Fitting a nanobody to a Rap1a immunity protein domain

A protein surface that mixes oily side chains with charged ones poses a double problem: a binder has to cover the former without stranding the latter away from water or a partner. This site on a Rap1a immunity protein domain-containing protein from Gammaproteobacteria is such a surface, with helices presenting leucine, isoleucine and phenylalanine beside lysine and arginine. All structures and binding changes here are computed, not measured.

The target sequence: MTRITSTLLFALLSTSAYAITEAQFESVRALGKLNGTALNCKYIDETRRMKRSLVSTVPKLRVIGEAFDQSTNDAFLEIISNRQPCPSESTLSQQVDHAIQALSTKFAETPTTLLPKP

The starting nanobody: QVQLQESGGGLVQPGGSLRLSCTASESLFSFNIAGWYRQISGKERELVARIRTEDGRTDYSDSVKGRFTITRDNTKNTVYLQMNSLKRGDTAVYYCNAKFEFLDFRLNIWGQGTQVTVSS

Computed backbone of the complex, before any changes:
Amino acid sequence: MTRITSTLLFALLSTSAYAITEAQFESVRALGKLNGTALNCKYIDETRRMKRSLVSTVPKLRVIGEAFDQSTNDAFLEIISNRQPCPSESTLSQQVDHAIQALSTKFAETPTTLLPKP
Amino acid sequence: QVQLQESGGGLVQPGGSLRLSCTASESLFSFNIAGWYRQISGKERELVARIRTEDGRTDYSDSVKGRFTITRDNTKNTVYLQMNSLKRGDTAVYYCNAKFEFLDFRLNIWGQGTQVTVSS
């Protein structure tokens, strides 16, 4: 009589404190897109403001920094390739306000860790 | 898809001249520095010459000052390196570079490189 009933499904690794949600990554990428625009259009105050907000809002994790940098680079190059005109600084500033608010909201929501209940 | 295309490399005798060209597929005006680097076999890539896009200010490495001249043609999206009085030590792969540097942001675009060989 055989039977394998070894159901080794113990590996319920509730990983941990820095599980970054896709919504959080999207808020980081949205900020990076505006940062690439601001850099291309030379809106110094907006680039500094976005960087300060990122640093004060998100955990210091390499994957978050990489997402922001990648989005910044992609947006900067896309503007050049598509010859996109620069928005006015006031228009961009309003977009940055909104993105900073979204970033703060997404990272202030403690993810309801869908922790498995005993 | 900003691309840099180099041309003008080749074989030349010591004391000879070459002119390198680098043409960007899109406006170099969006970058604030354009220039030339070289990689001598077995060494790290090093600056040769660069030009600032807004005011045309140039910088040269000490090893090429007085022999090389970087210029730019904005109407052709092209950067040139005139290389005079070439020496065997100038043998290298020469790379075109466009940079955007602002605060802590650094973006670099590189060409594929063109070989310059100075040999008798």

Numbering runs sequentially along each chain, not by an antibody scheme. The nanobody meets the target mainly through its CDR1 and CDR3 loops. A script picks swaps in the nanobody, and each mutant is built on and compared with the reference, the best design so far.

Phe100His/Phe102Arg replaces two CDR3 rings, the first touching target Leu39 and Phe76, the second target Leu39 and Ile44. Predicted affinity turns out lower. No reliable binding pose emerges, perhaps because polar side chains suit this oily patch poorly.

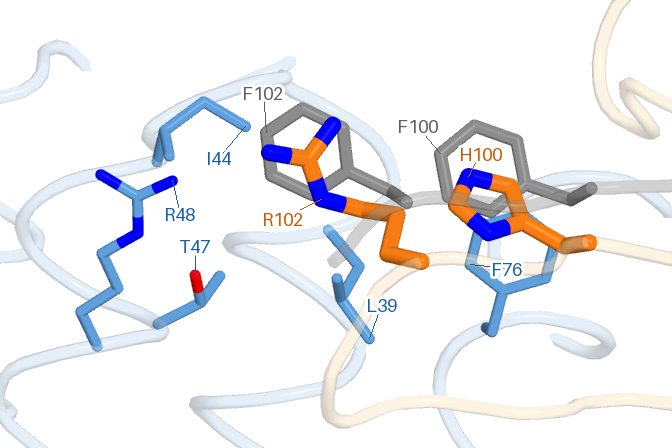
Phe100His/Phe102Arg near target Leu39, Ile44 and Phe76, with old side chains gray, new ones orange and target residues blue. Dashes in these pictures mark polar contacts in a single prediction; a bond that most other predictions lack is treated as absent in the text.

Lys99Arg/Arg106Thr changes two CDR3 residues without lasting target contacts. Incorporating the pair is predicted to boost affinity, and it becomes the reference. Neither new residue holds a contact either, but nanobody Ile109 now meets target Leu77. The benefit may be indirect, through loop shape or reduced positive charge.

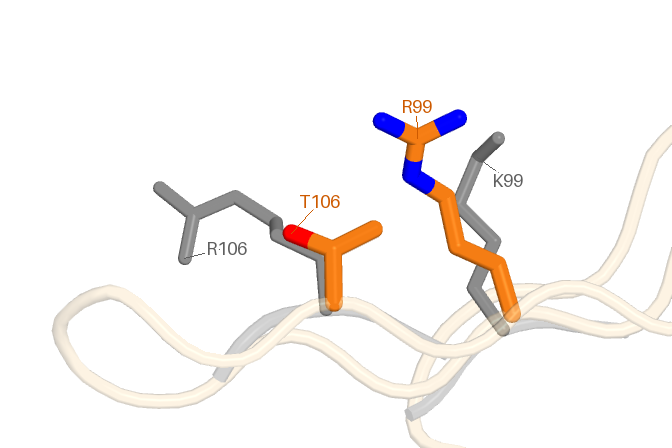
Lys99Arg/Arg106Thr, with no target residue near enough to draw.

Phe31Met/Phe102Tyr alters a CDR1 ring resting on target Ile80 and the CDR3 ring on target Leu39 and Ile44. There is reason to expect binding about as strong as before, so the reference stays. The methionine only grazes target Phe76 and Ile80, while the tyrosine keeps Leu39. Neither phenylalanine appears indispensable.

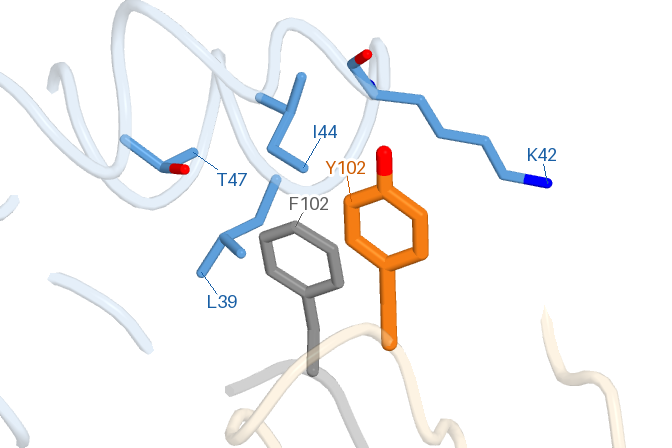
Phe102Tyr beside target Leu39, Lys42, Ile44 and Thr47.

Asn108Gly removes a CDR3 side chain with no persistent hold on the target. Against the reference, this mutant loses on predicted affinity, and its placement is uncertain. Contacts do not explain the loss, though glycine may loosen the loop.

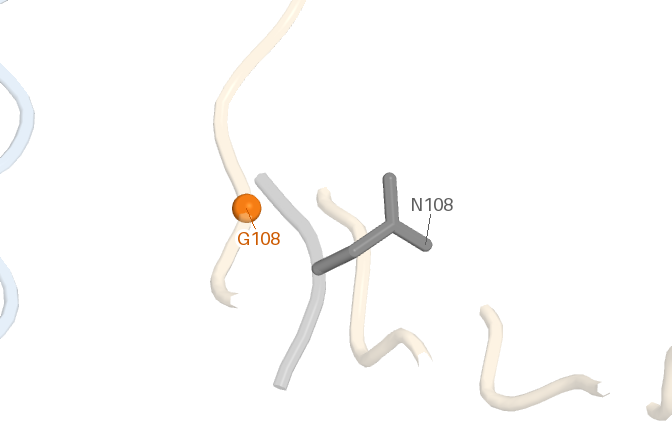
Asn108Gly, with no target residue within drawing range.

Asp104Tyr/Phe105Thr replaces CDR3's salt bridge to target Lys51 and its ring against target Leu39 and Thr72. The pair greatly weakens modelled binding. No dependable pose remains, plausibly because a charge pair and a large nonpolar surface disappear together.

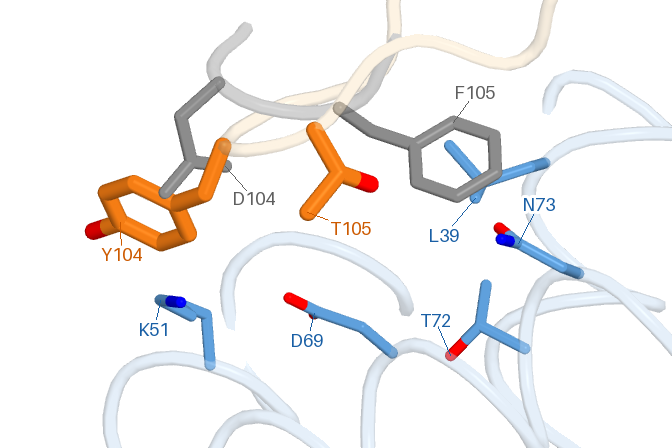
Asp104Tyr/Phe105Thr laid onto the earlier pose, near target Leu39, Lys51 and Thr72.

Phe102Val/Leu107Ile changes the ring on target Leu39 and Ile44 and a CDR3 leucine on target Phe76 and Leu77. One would expect this mutant to bind more tightly, and it becomes the reference. The valine keeps target Ile44, and the isoleucine adds target Asn73 to the leucine's partners. Nanobody Phe31 also gains target Phe76 and Leu77, and the backbone of nanobody Val2 hydrogen-bonds to target Ser81, which nanobody Glu26 lets go. The loops seem to settle better, though neither swap can be credited alone.

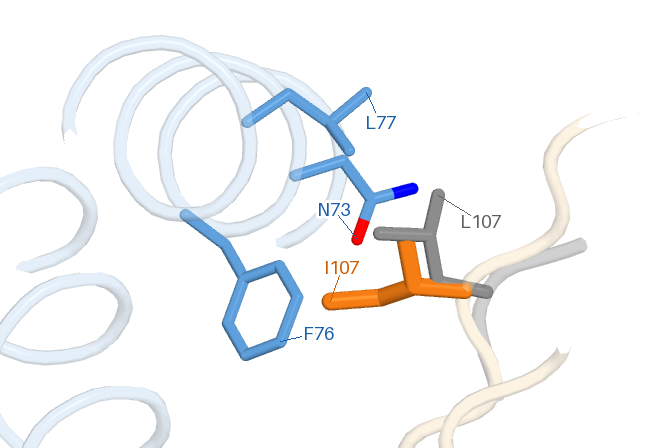
Leu107Ile beside target Asn73, Phe76 and Leu77.

Glu101Asp shortens a CDR3 acid that has no regular partner on the target. Computed affinity turns out essentially unchanged, and the swap is not kept. Aspartate finds no partner either and preserves the charge, which probably explains the tie.

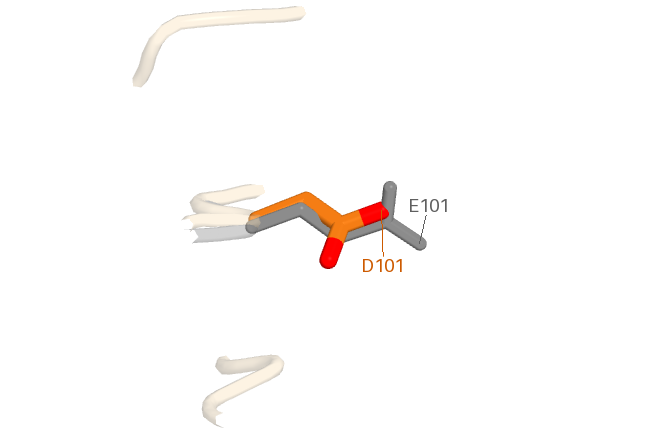
Glu101Asp, with no target residue close enough to show.

Leu103Phe/Ile109Phe enlarges two CDR3 residues, the first lying against target Ile44, Thr47 and Arg48, the second against target Leu77. Incorporating both is predicted to reduce affinity sharply. The nanobody cannot be placed with confidence, and one or both rings may be too bulky.

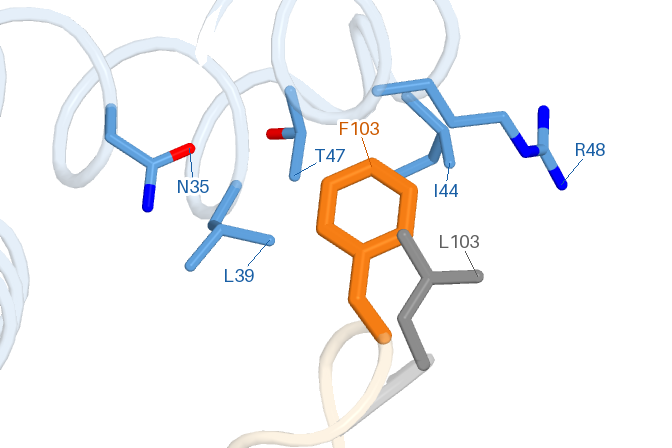
Leu103Phe laid onto the earlier pose, near target Ile44, Thr47 and Arg48.

Phe105Trp expands the ring that now sits among target Leu39, Thr47, Phe68 and Thr72. There is reason to expect weaker binding. Tryptophan gains target Asp69 but loses Thr47, suggesting that the larger ring fits this hollow less well.

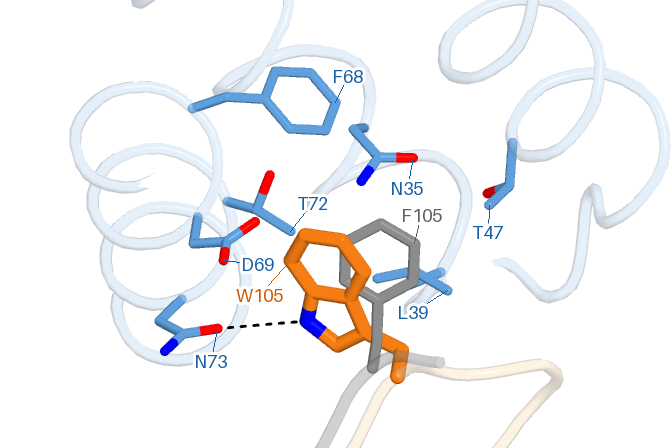
Phe105Trp among target Leu39, Thr47, Phe68, Asp69 and Thr72.

Phe105Leu trades the same ring, with the same neighbors, for a branched aliphatic chain. Against the reference, it loses heavily on predicted affinity. With no trustworthy pose to inspect, the likely lesson is that oiliness alone cannot replace phenylalanine's size and flat shape.

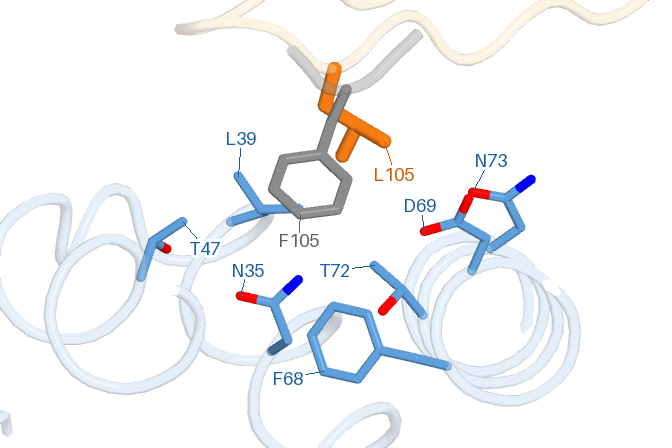
Phe105Leu among target Leu39, Thr47, Phe68 and Thr72.

Glu101Asp/Asp104Gly changes both the unpartnered acid and the one paired with target Lys51. The combination weakens predicted binding. The salt bridge vanishes and the nanobody shifts: its Val102 and Leu103 gain target Leu39, while its Val2, Glu26 and Ser30 leave target Ile80. Since Glu101Asp alone is neutral, Asp104Gly is the probable cause, through lost charge or added flexibility.

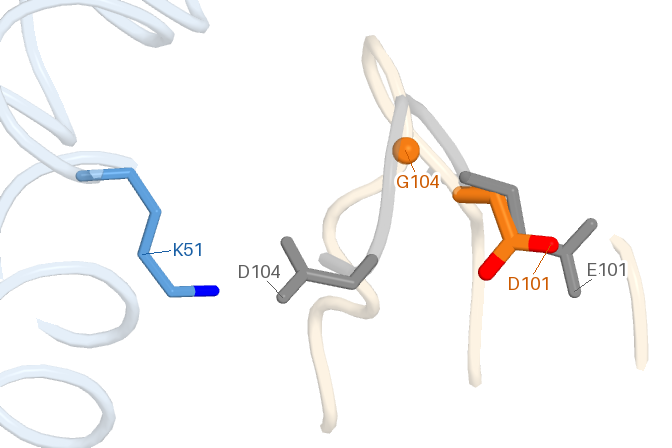
Glu101Asp/Asp104Gly with target Lys51.

Phe31Val/Phe105Leu replaces the CDR1 ring on target Phe76, Leu77 and Ile80, plus the CDR3 ring on target Leu39, Thr47, Phe68 and Thr72. One would expect this mutant to bind far more weakly. Its pose is unresolved, and because Phe105Leu is already very costly alone, it says little about the valine.

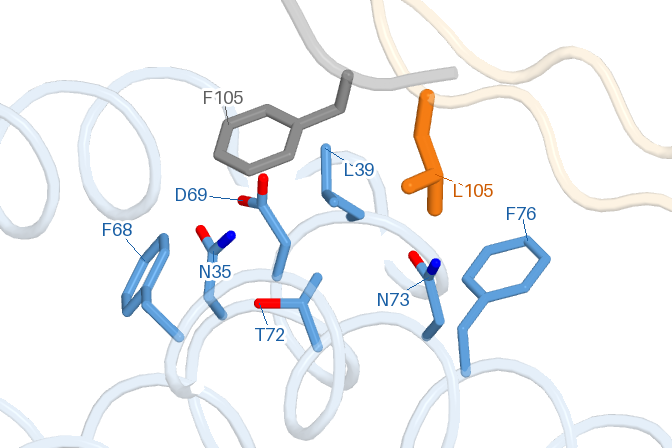
Phe105Leu near target Leu39, Phe68, Thr72 and Phe76.

Phe31Ile/Phe100Val swaps that same CDR1 ring and the CDR3 ring spanning target Leu39 and Phe76. Predicted affinity turns out much lower. The isoleucine makes no stable contact, the valine reaches only target Phe76, and the pose shifts, taking nanobody Glu26 and Ser30 off target Ile80. These shorter side chains may lack the necessary reach.

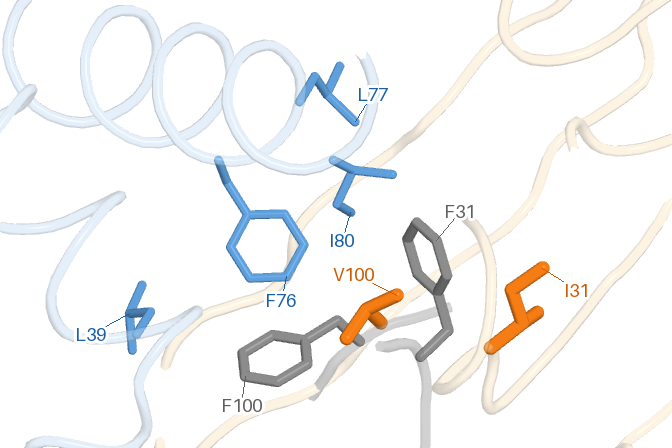
Phe31Ile/Phe100Val near target Leu39, Phe76, Leu77 and Ile80.

Phe100Ile/Ile107Val trims the ring on target Leu39 and Phe76 and the isoleucine on target Asn73, Phe76 and Leu77. Incorporating the pair is expected to reduce affinity greatly. The valine keeps its predecessor's partners, but nanobody position 100 again loses target Leu39, and nanobody Phe105 loses target Thr47. That casts suspicion on position 100 without isolating it.

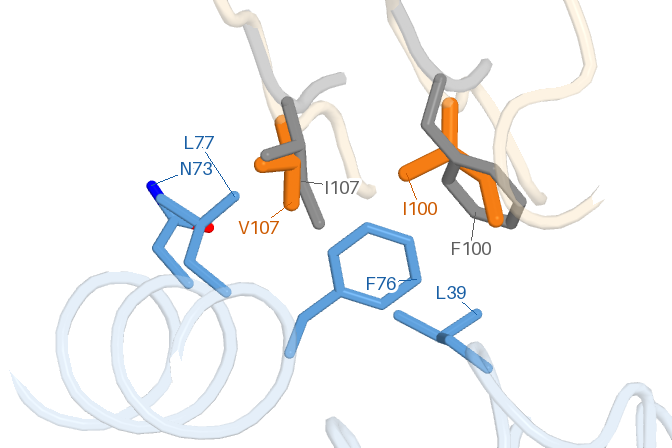
Phe100Ile/Ile107Val near target Leu39, Asn73, Phe76 and Leu77.

Phe100Met puts a flexible, unbranched chain in place of the ring between target Leu39 and Phe76. There is reason to expect stronger binding, and this mutant becomes the reference. Methionine keeps both partners. In CDR1, the Phe29 backbone now hydrogen-bonds to target Lys42, and Ser30 to the backbone of target Asn40, although nanobody Phe105 loses target Thr72. Methionine may supply the ring's reach while bending enough to let CDR1 approach.

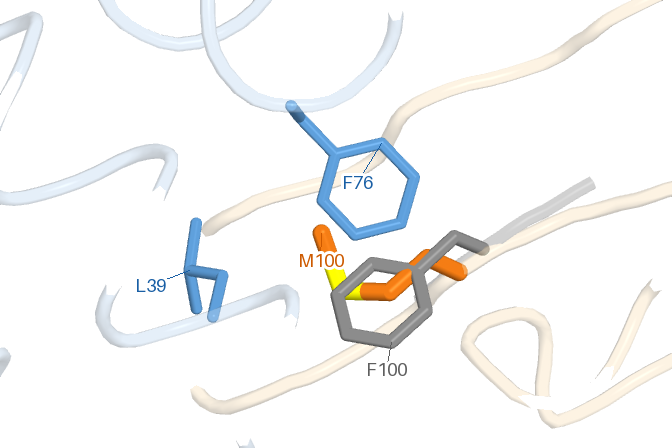
Phe100Met beside target Leu39 and Phe76.

Phe29Leu/Leu103Val shrinks the CDR1 residue that leans on and hydrogen-bonds to target Lys42, and the leucine on target Ile44, Thr47 and Arg48. Against the reference, the mutant loses badly on computed affinity. The new leucine retains only the backbone bond, the valine touches only target Arg48, and nanobody Ser30 leaves target Asn40 and Phe76. Thinner packing in both loops is a plausible cause.

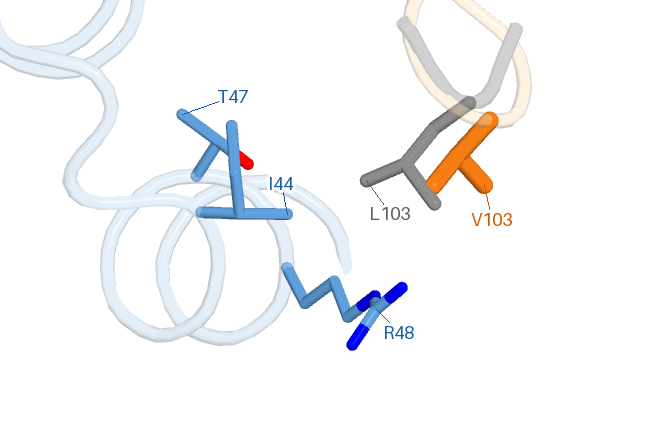
Leu103Val beside target Ile44, Thr47 and Arg48.

Phe31Trp/Ile107Gln changes the ring now on target Phe76 and Ile80 and the isoleucine on target Asn73, Phe76 and Leu77. The pair severely weakens predicted binding. No convincing pose is found, so crowding by tryptophan and a polar amide against an oily surface both remain possible explanations.

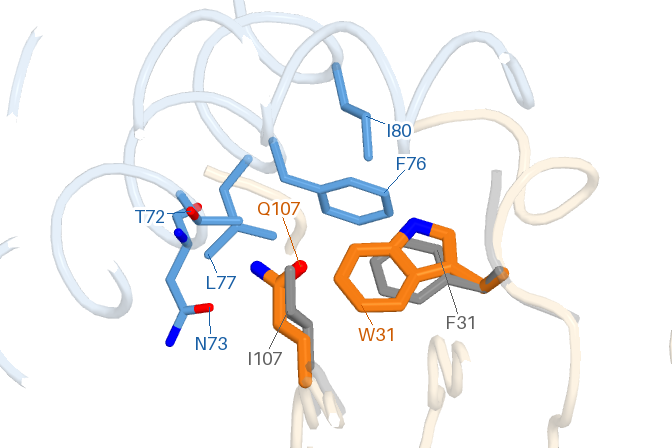
Phe31Trp/Ile107Gln laid onto the earlier pose, near target Asn73, Phe76, Leu77 and Ile80.

The best design overall carries Lys99Arg/Phe100Met/Phe102Val/Arg106Thr/Leu107Ile. It is predicted to bind far better than the starting nanobody, with moderate confidence in the modelled interface.

Its sequence: QVQLQESGGGLVQPGGSLRLSCTASESLFSFNIAGWYRQISGKERELVARIRTEDGRTDYSDSVKGRFTITRDNTKNTVYLQMNSLKRGDTAVYYCNARMEVLDFTINIWGQGTQVTVSS

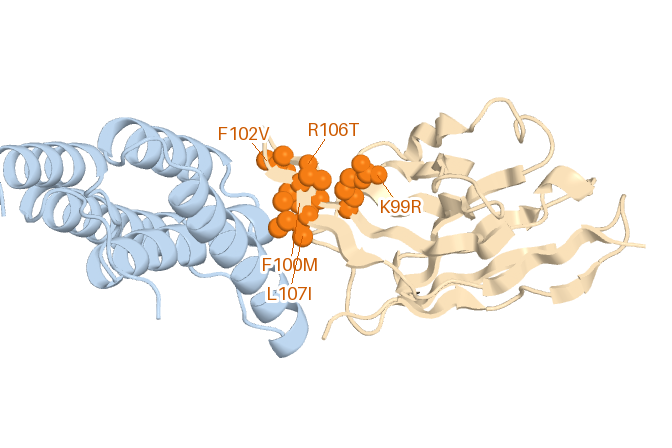
The final complex, with the target pale blue, the nanobody pale orange and side chains that differ from the start as orange spheres.

The predictions favor a nonpolar CDR3 surface fitted around target Leu39 and Phe76. On the nanobody, position 105 does best with phenylalanine, ahead of both tryptophan and leucine. Position 100 appears to need a nonpolar chain long enough to touch both of those target residues, with methionine the best tried. Nanobody Val102 and Ile107, favored as a pair, and Leu103 extend the coverage toward target Ile44 and Leu77.

Around that core, the predictions favor nanobody Asp104 opposite target Lys51, nanobody Phe31 against target Phe76 and Ile80, and CDR1 hydrogen bonds to target Asn40 and Lys42. Residues without direct contacts matter too, as the nanobody's Arg99 and Thr106 together suggest. The predictions argue against glycine at nanobody positions 104 and 108 and, less certainly because the swaps come in pairs, against resizing Leu103, putting short branched chains at position 100, or setting strongly polar groups on the oily patch.